The starting design is an antibody Fv modelled against a protease inhibitor I42 family protein from Oceanirhabdus seepicola.

Target sequence: MCEKYLKEKKGTISILPFIPYYLKVGEDFVIELKENHFSSFRWHLSNYDRDLISLISKKSFDLAPIHILGRKHIVIWKFRSFYYGKITLQFNLYRSWEGINSSVEKLIYYITII

Starting design: VH: QVQLTESGPGLVAPSQSLSITCTVSGFSLSDKNVHWVRQPPGKGLEWLVVILSDGSTYYNSALKSRLSISKDNSKSQVFLKMNSLQTDDTAMYYCARLGNSGYWGQGTTLTVSS VL: DIELTQSPATLSVTPGDSVSLSCRASQSIYSLLHWYQQKSHESPRLLIKYASESMSGIPSRFSGSGSGTDFTLSINSVETEDFGMYFCQQTGTRQLTFGGGTKLEIK

A model of the two together, with the target as the first chain:
């Protein structure tokens, strides 16, 4: 496993889609999304409650040797809370030039900061 | 666009009660938290209270016995009441969405004077 | 309740000077410390979030540092539009608090 990948996740909570999570203010959380390295499809985050959380980093990591064609990479979306409340995050998978109406997959994350 | 507008009585006698209203537009009160913050003339900011999107409330502990907050989601209004006013309650009173977006009203001045 | 102590209360400087503003928390708030600027007759504006993360559109001469209890806002080469009040604010508890402020004024 890439050393940079593990460092990025240190001190964070990984969350899954569609499952409600209850997190404390000050806990960083991450959403890990897979993208095909050679595909044009990318995950896009819709508008979200910027009063309550910030996206503090978005980084990509390759998990396979470079000589393997069609390999995936993982994009880590790291968030930090500002204050208490309920948050819904929506991600859509589409080609950026085709827009959200061309989305082929949707993920929804439910977070409550307590 | 997002706007918050405070309205209040301006001048109030000591021992009376304050009632001020924050009228919001450009967002729903069922989706966002609203805070009240005051600032005495020439002095710093003092956080008073928050009402969460779900109606939960948290008060400044030093002022809790004198404060109450409520809202009417359908009227897009947040109501702040403060009892037993003293001259040191003279301040600019702001309603605000705190956090990354940082929307503040222009404030309404309260003067407590006999 | 978490008390935030800002120092100094006033900084008198000439444009071009570099300054540091201090904020000390009465207990650890990790990095949940935010810096606001307030110019005369205006509402506060968020400059720095989470101790060190600059808001979009904030000049690069502003920077924040610190964690735990001791925090610093630095302004490298003060410009005339920078004069005004600066407040720190914490979100480590439900009881939000602001510091008393530092006034940055022309010498």
């Amino acid at each position: 496993m890439c050393e940079k990948y593990l460092k990025e996740k240190k001190g964070t909570i990984s969350i899954l889609p569609f499952i409600p999570y209850y997190l404390k203010v000050g806990e960083d959380f991450v959403i890990e999304l897979k993208e095909n390295h050679f595909s044009s499809f990318r995950w896009h985050l819709s508008n979200y409650d910027r009063d309550l959380i910030s996206l503090i980093s978005k980084k990509s990591f390759d998990l396979a040797p470079i000589h393997i064609l069609g390999r995936k990479h993982i994009v880590i979306w790291k968030f930090r809370s500002f204050y208490y409340g309920k948050i819904t995050l929506q991600f859509n998978l589409y080609r950026s030039w085709e827009g959200i109406n061309s989305s082929v997959e949707k993920l929804i994350y439910y977070i409550t900061i307590i | 666009q997002v706007q918050l507008t405070e309205s209040g009585p301006g001048l109030v006698a000591p021992s009376q009660s304050l009632s001020i209203t924050c009228t919001v537009s450009g967002f729903s009160l069922s989706d966002k938290n609203v805070h009240w913050v005051r600032q005495p003339p020439g002095k710093g900011l003092e956080w008073l209270v928050v009402i969460l999107s779900d109606g939960s409330t948290y008060y400044n502990s030093a002022l809790k016995s004198r404060l109450s907050i409520s809202k009417d989601n359908s009227k897009s209004q947040v109501f702040l009441k403060m009892n037993s006013l003293q001259t040191d309650d003279t301040a600019m009173y702001y309603c605000a969405r705190l956090g990354n977006s940082g929307y503040w009203g222009q404030g309404t001045t309260l003067t407590v004077s006999s | 309740d978490i008390e935030l102590t800002q120092s100094p209360a006033t900084l008198s400087v000439t444009p071009g000077d570099s300054v540091s503003l201090s904020c000390r928390a009465s207990q650890s708030i990790y990095s949940l410390l935010h810096w606001y600027q307030q110019k005369s007759h205006e509402s506060p504006r968020l400059l720095i979030k989470y101790a060190s993360e600059s808001m979009s559109g904030i000049p690069s001469r502003f920077s924040g540092s610190g964690s735990g209890t001791d925090f610093t806002l630095s302004i490298n080469s003060v410009e005339t539009e920078d004069f005004g009040m600066y407040f720190c604010q914490q979100t480590g508890t439900r009881q939000l608090t602001f510091g008393g402020g530092t006034k940055l004024e022309i010498k």

Heavy-chain residues carry the prefix H: and light-chain residues L:, while unprefixed residues belong to the target. Numbering is sequential along each chain. All structures and binding outcomes here are computed predictions, not measurements.

The Fv sits mainly over two target loops. On the aromatic one, Phe82 lies against L:His34 and L:Thr91, Tyr83 against H:His35, H:Val50 and L:Leu96, and Tyr84 against L:Arg94, while H:Asn33 hydrogen-bonds to the Tyr84 backbone. On the charged one, Asp49 forms a salt bridge with H:Lys32 and Asp51 with H:Arg97, and H:Asn100 makes several hydrogen bonds nearby. L:Leu32 and L:Tyr50 extend the interface toward Val25, Gly26 and Arg80.

The first variant is H:Asn33→Leu, replacing the CDR-H1 residue that hydrogen-bonds to the Tyr84 backbone. It scores below the starting design, and no reliable pose emerges. Leucine is similar in size but has no amide, so it probably leaves a polar backbone group without a partner.

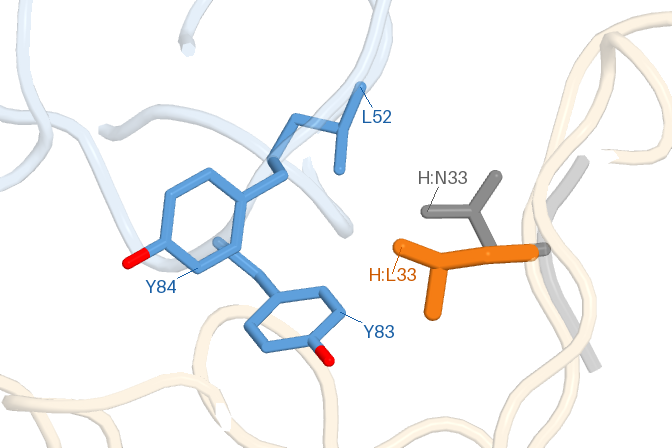
H:Asn33→Leu laid onto the earlier pose near Leu52, Tyr83 and Tyr84, with the old side chain gray, the new one orange and target residues blue. Only one of the repeated predictions is pictured each time, with dashes for its possible hydrogen bonds; the discussion ignores those that don't recur across predictions.

L:His34→Asp changes a CDR-L1 residue that rests against Phe82. Predicted affinity falls, and the placement of the Fv becomes uncertain. A short, charged carboxylate is likely a poor substitute for a ring beside a phenyl group.

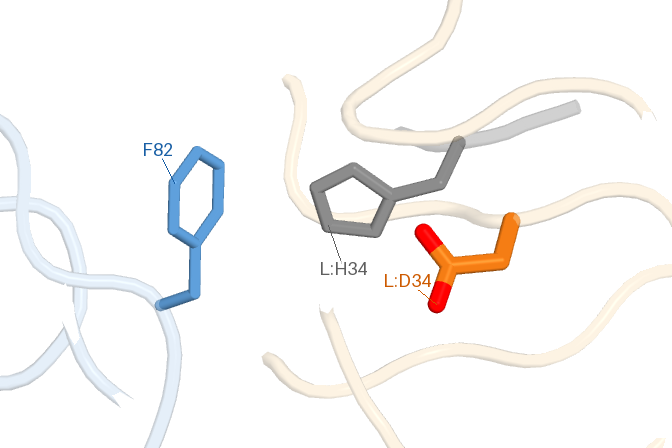
L:His34→Asp with the target's Phe82.

L:Gln89→Phe alters a CDR-L3 residue that only grazes Phe82. The substitution is predicted to be neutral and is not kept. The new ring finds no consistent target contact, and L:Arg94 loses its backbone hydrogen bond to Tyr84. Being near a target aromatic does not guarantee that an added ring will reach it.

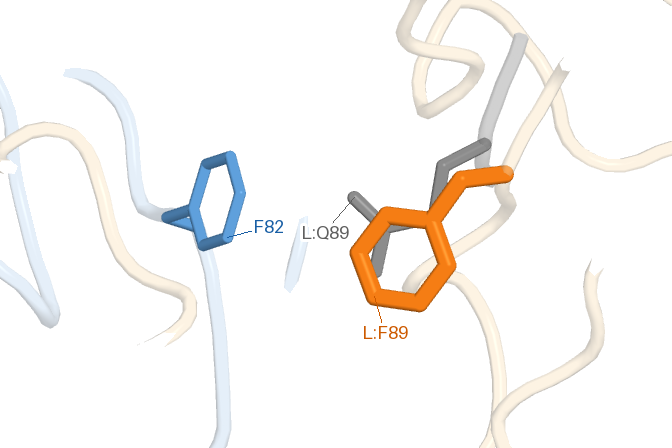
L:Gln89→Phe with the target's Phe82.

Further along CDR-L3, L:Gly92→Asp adds a side chain where glycine just brushes Tyr84. This variant is predicted to bind worse and has no dependable pose. The charge may be unwelcome here, though the contacts offer no clear explanation.

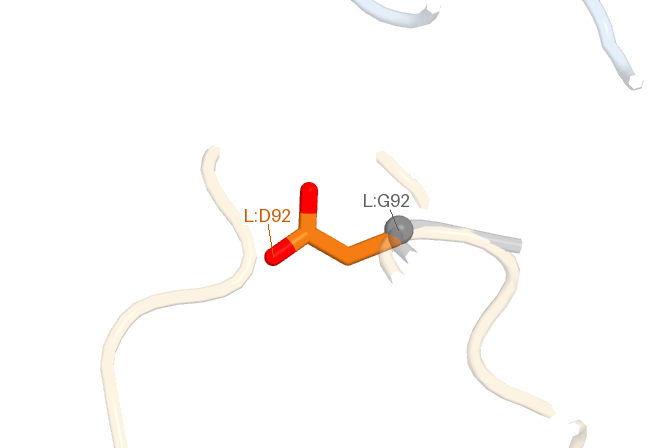
L:Gly92→Asp laid onto the earlier pose, with no target residue close enough to draw.

H:Val50→Thr modifies a CDR-H2 side chain that lies against Tyr83. The change is predicted to be deleterious, and the complex cannot be placed with confidence. Threonine keeps valine's shape but trades a methyl for a hydroxyl, which suggests that this contact needs to be nonpolar.

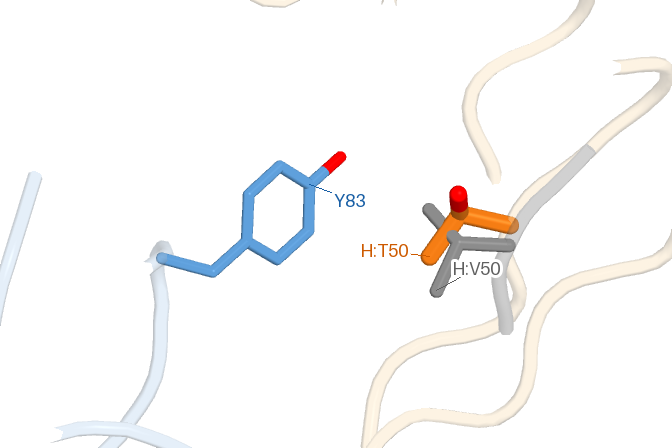
H:Val50→Thr laid onto the earlier pose beside Tyr83.

H:Asn33→Tyr and L:Leu96→Pro come together, replacing the hydrogen-bond partner of the Tyr84 backbone and a leucine that touches Tyr83. The pair scores below the starting design, with no settled pose. Tyrosine may crowd the loop, and proline may reshape CDR-L3, but their effects cannot be separated.

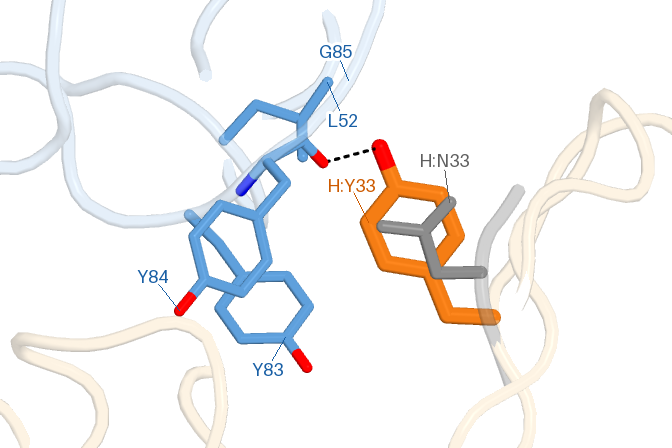
H:Asn33→Tyr near Leu52, Tyr83, Tyr84 and Gly85.

H:Asn33→Phe puts a ring, this time on its own, in place of the same hydrogen-bonding asparagine. Predicted affinity falls and the pose is again uncertain. Leucine, tyrosine and phenylalanine all lack the amide, consistent with a need for a compact polar group facing the Tyr84 backbone.

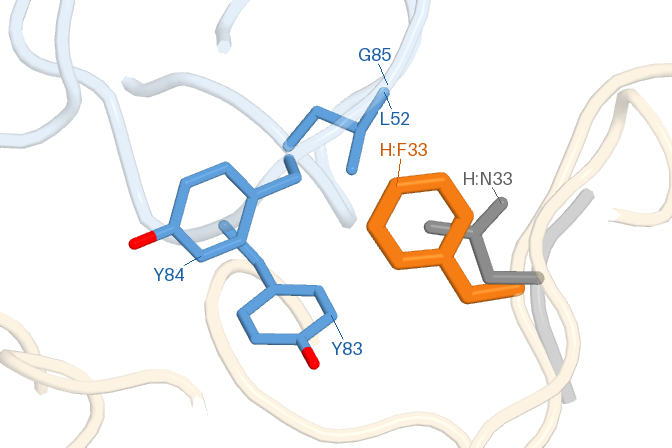
H:Asn33→Phe laid onto the earlier pose near Leu52, Tyr83, Tyr84 and Gly85.

In CDR-H3, H:Leu98→Trp and H:Gly99→Val enlarge two residues that lightly touch Asp51 and Phe82. Together they are predicted to be damaging, and no trustworthy pose is found. Either added bulk or the loss of glycine's flexibility could distort this short loop.

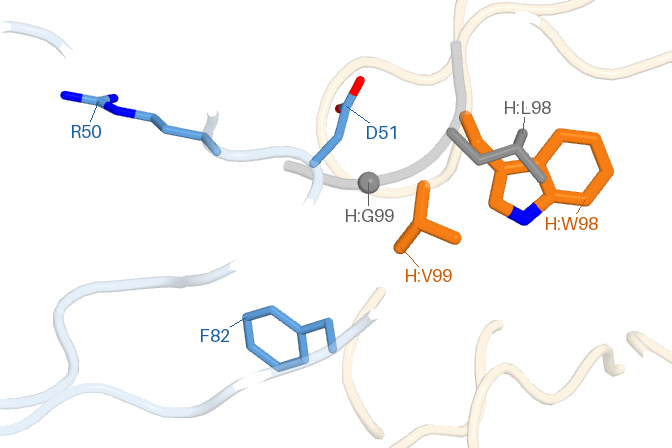
H:Leu98→Trp and H:Gly99→Val with Arg50, Asp51 and Phe82.

H:Val50→Ala trims the valine that sits against Tyr83. The variant is predicted to bind worse and lacks a well-defined pose. Alanine is nonpolar but shorter, so alongside the threonine result this suggests that the position needs both hydrophobicity and enough volume.

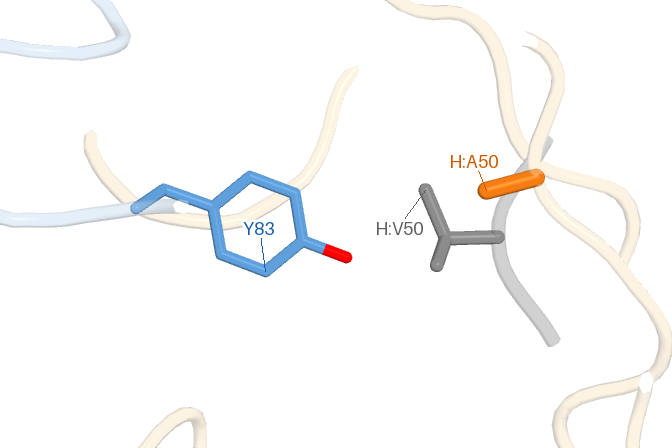
H:Val50→Ala with the target's Tyr83.

The next variant combines H:Arg97→Glu, at the salt bridge to Asp51, with L:His34→Asn, at the contact with Phe82. It scores below the starting design and yields no reliable pose. Glutamate would face a like charge, and asparagine, like aspartate earlier, removes the histidine ring. Either could be responsible.

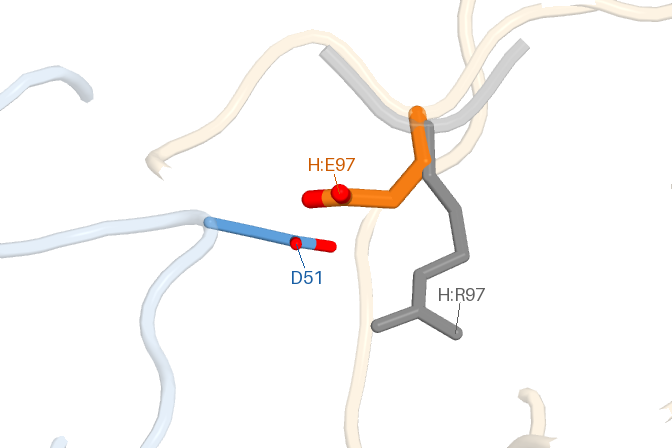
H:Arg97→Glu laid onto the earlier pose beside Asp51.

L:Thr93→Gly and L:Leu96→Pro replace a threonine that skims Tyr83 and Tyr84 and the leucine against Tyr83. Predicted affinity falls, with the pose left in doubt. Both substitutions could alter the CDR-L3 backbone. Proline has now appeared in two unfavorable pairs, though never alone.

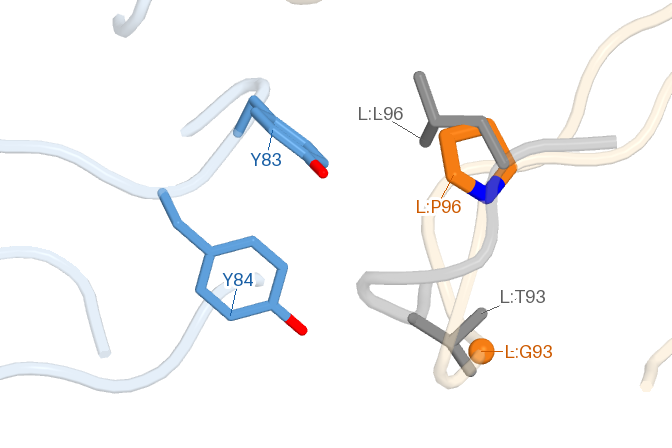
L:Thr93→Gly and L:Leu96→Pro laid onto the earlier pose near Tyr83 and Tyr84.

L:Gly92→Tyr and L:Thr93→Met change two neighbors with only marginal contacts, the first to Tyr84 and the second to Tyr83 and Tyr84. The variant scores above the starting design and becomes the best design so far, carrying both substitutions forward.

The backbone of L:Tyr92 hydrogen-bonds to Tyr84, while L:Met93 remains peripheral. H:Asn100 shifts its packing from Arg50 to Asp51 and Phe82, and its backbone-to-backbone hydrogen bond from Arg50 to Asp51. L:Tyr50 loses contact with Ser54. The gain may reflect a reseating of the Fv, and neither substitution can be credited alone. Glycine is evidently not required at L:92, so the earlier aspartate result more likely reflects that side chain's own chemistry.

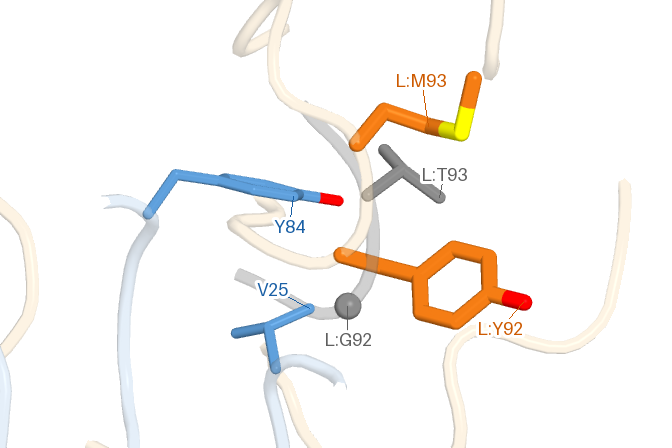
L:Gly92→Tyr and L:Thr93→Met with Val25 and Tyr84.

H:Asp54→Glu lengthens a CDR-H2 residue that, in this design, forms a salt bridge with Lys86. The change is predicted to be tolerated, with no gain, and aspartate stays. Glutamate makes only glancing contact with the lysine, which suggests that this bridge contributes little.

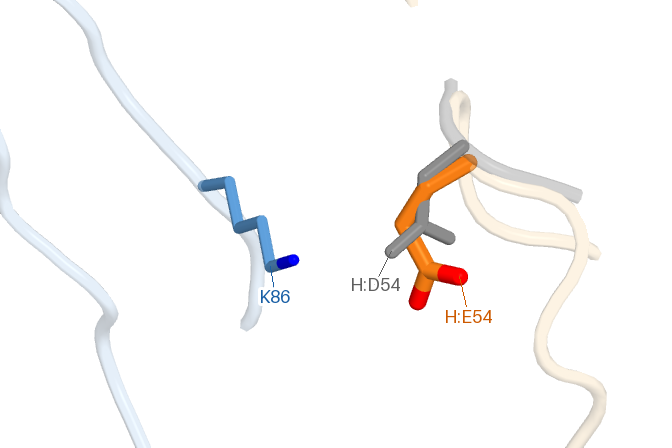
H:Asp54→Glu with the target's Lys86.

Also in CDR-H2, H:Leu52→Phe replaces a residue that scarcely reaches Tyr84 and Gly85. Predicted affinity rises, making this the best design so far. Phenylalanine rests against both residues, and L:Leu32 gains contact with Phe82. The larger, flat side chain probably fills space that leucine left open along the aromatic loop.

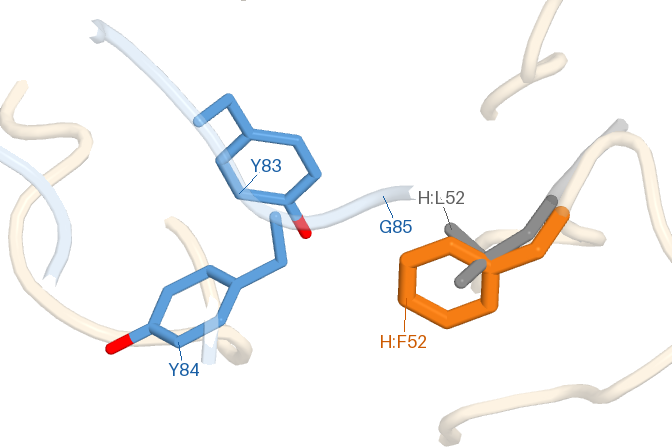
H:Leu52→Phe with Tyr83, Tyr84 and Gly85.

L:Tyr30→Asp changes a CDR-L1 residue with no consistent target contact. It is predicted to be beneficial and joins the best design so far. Aspartate makes no lasting contact either, but H:Phe52 now meets Tyr83, the framework residue L:Lys49 meets Phe82, and L:Tyr50 hydrogen-bonds to the Gly26 backbone. The effect appears indirect, and the contacts do not reveal its cause.

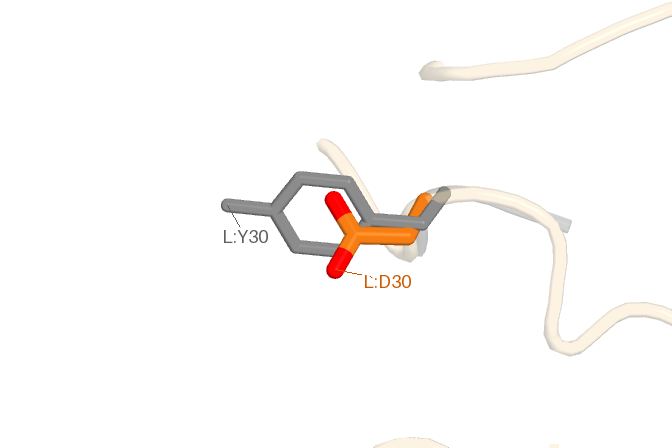
L:Tyr30→Asp, with no target residue close enough to draw.

H:Phe52→Tyr adds a hydroxyl to the ring now lying against Tyr83 and Tyr84. The variant scores below the best design so far, so phenylalanine stays. Tyrosine keeps the Tyr84 contact but loses Tyr83. H:Asn100 gains hydrogen bonds to Ser54 and the Ile53 backbone but stops packing against Asp51, while the H:Lys32 contact with Asp49 and the L:Tyr50 bond to Gly26 disappear. The hydroxyl may fit poorly and nudge the whole interface.

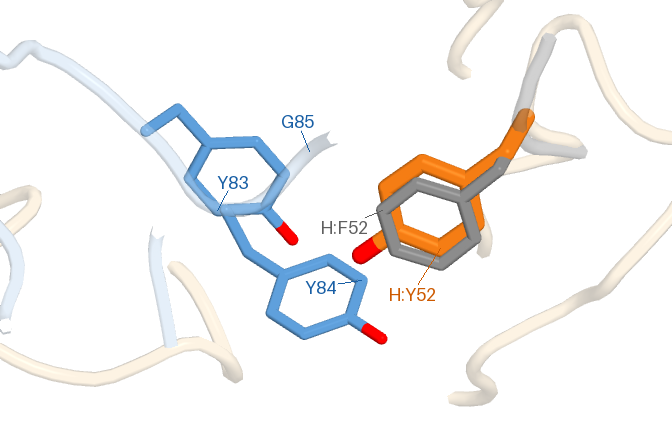
H:Phe52→Tyr with Tyr83, Tyr84 and Gly85.

H:Arg97→Tyr and H:Asn100→Arg replace the salt-bridge partner of Asp51 and the asparagine that hydrogen-bonds to the Arg50 and Asp51 backbones and touches Phe82. Predicted affinity falls sharply, and no credible pose remains. Tyrosine cannot supply the charge, and a long arginine may not fit asparagine's place near Arg50. Both variants lacking H:Arg97 fare worse, although each carries another substitution.

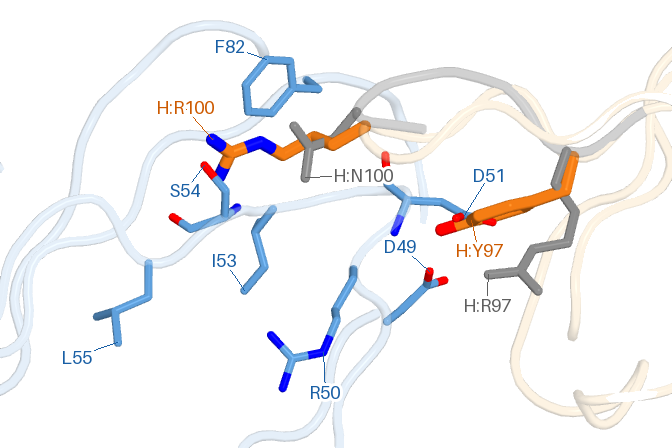
H:Arg97→Tyr and H:Asn100→Arg laid onto the earlier pose near Asp49, Arg50, Asp51, Ile53, Ser54, Leu55 and Phe82.

L:Met93→Ile alters the methionine at the fringe of Tyr83 and Tyr84. It is predicted to bind worse than the best design so far and is dropped. Isoleucine touches the same residues just as lightly, but L:Lys49 loses Phe82, L:Thr91 loses Tyr83, and L:Tyr50 loses its bond to Gly26. Like the original threonine, isoleucine branches close to the backbone, which may make it less suited to this loop than methionine.

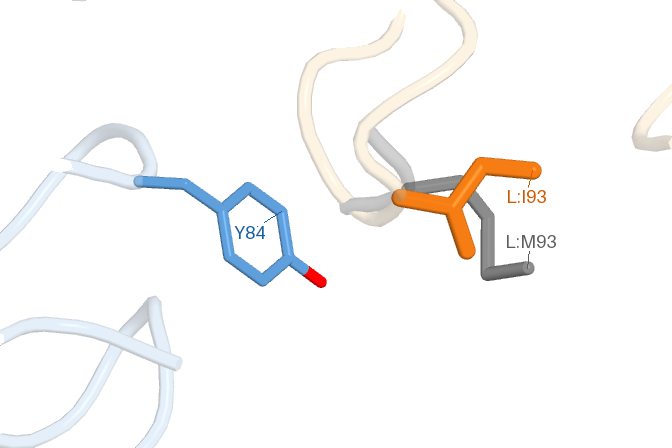
L:Met93→Ile with the target's Tyr84.

The best design overall carries H:Leu52→Phe, L:Tyr30→Asp, L:Gly92→Tyr and L:Thr93→Met. It is predicted to bind far better than the starting design, with moderate confidence in the modelled interface.

Final design: VH: QVQLTESGPGLVAPSQSLSITCTVSGFSLSDKNVHWVRQPPGKGLEWLVVIFSDGSTYYNSALKSRLSISKDNSKSQVFLKMNSLQTDDTAMYYCARLGNSGYWGQGTTLTVSS VL: DIELTQSPATLSVTPGDSVSLSCRASQSIDSLLHWYQQKSHESPRLLIKYASESMSGIPSRFSGSGSGTDFTLSINSVETEDFGMYFCQQTYMRQLTFGGGTKLEIK

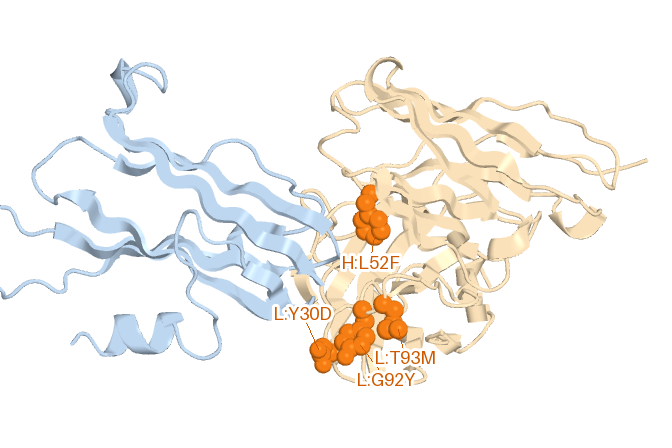
The final complex, with the target pale blue, the binder pale orange and side chains that differ from the start shown as orange spheres.

The predictions favor a binder that encloses Phe82, Tyr83 and Tyr84 with nonpolar and ring-shaped side chains while hydrogen-bonding to their backbone. That means valine at H:50, phenylalanine at H:52, histidine at L:34 and a compact amide at H:33. In CDR-L3 they favor tyrosine at L:92 paired with methionine at L:93, with L:Leu96 retained. At the charged loop they favor a positive H:Arg97 opposite Asp51 and a small polar H:Asn100, although these were changed only in pairs. Aspartate at L:30 helps without a direct contact, while H:54 and L:89 each accept the one alternative tried.

The predictions argue against bulky hydrophobic residues at H:33, smaller or more polar ones at H:50, aspartate at L:34 or L:92, a ring hydroxyl at H:52 and isoleucine at L:93. With less certainty, they also discourage proline at L:96, extra bulk in CDR-H3 and removal of the positive charge facing Asp51.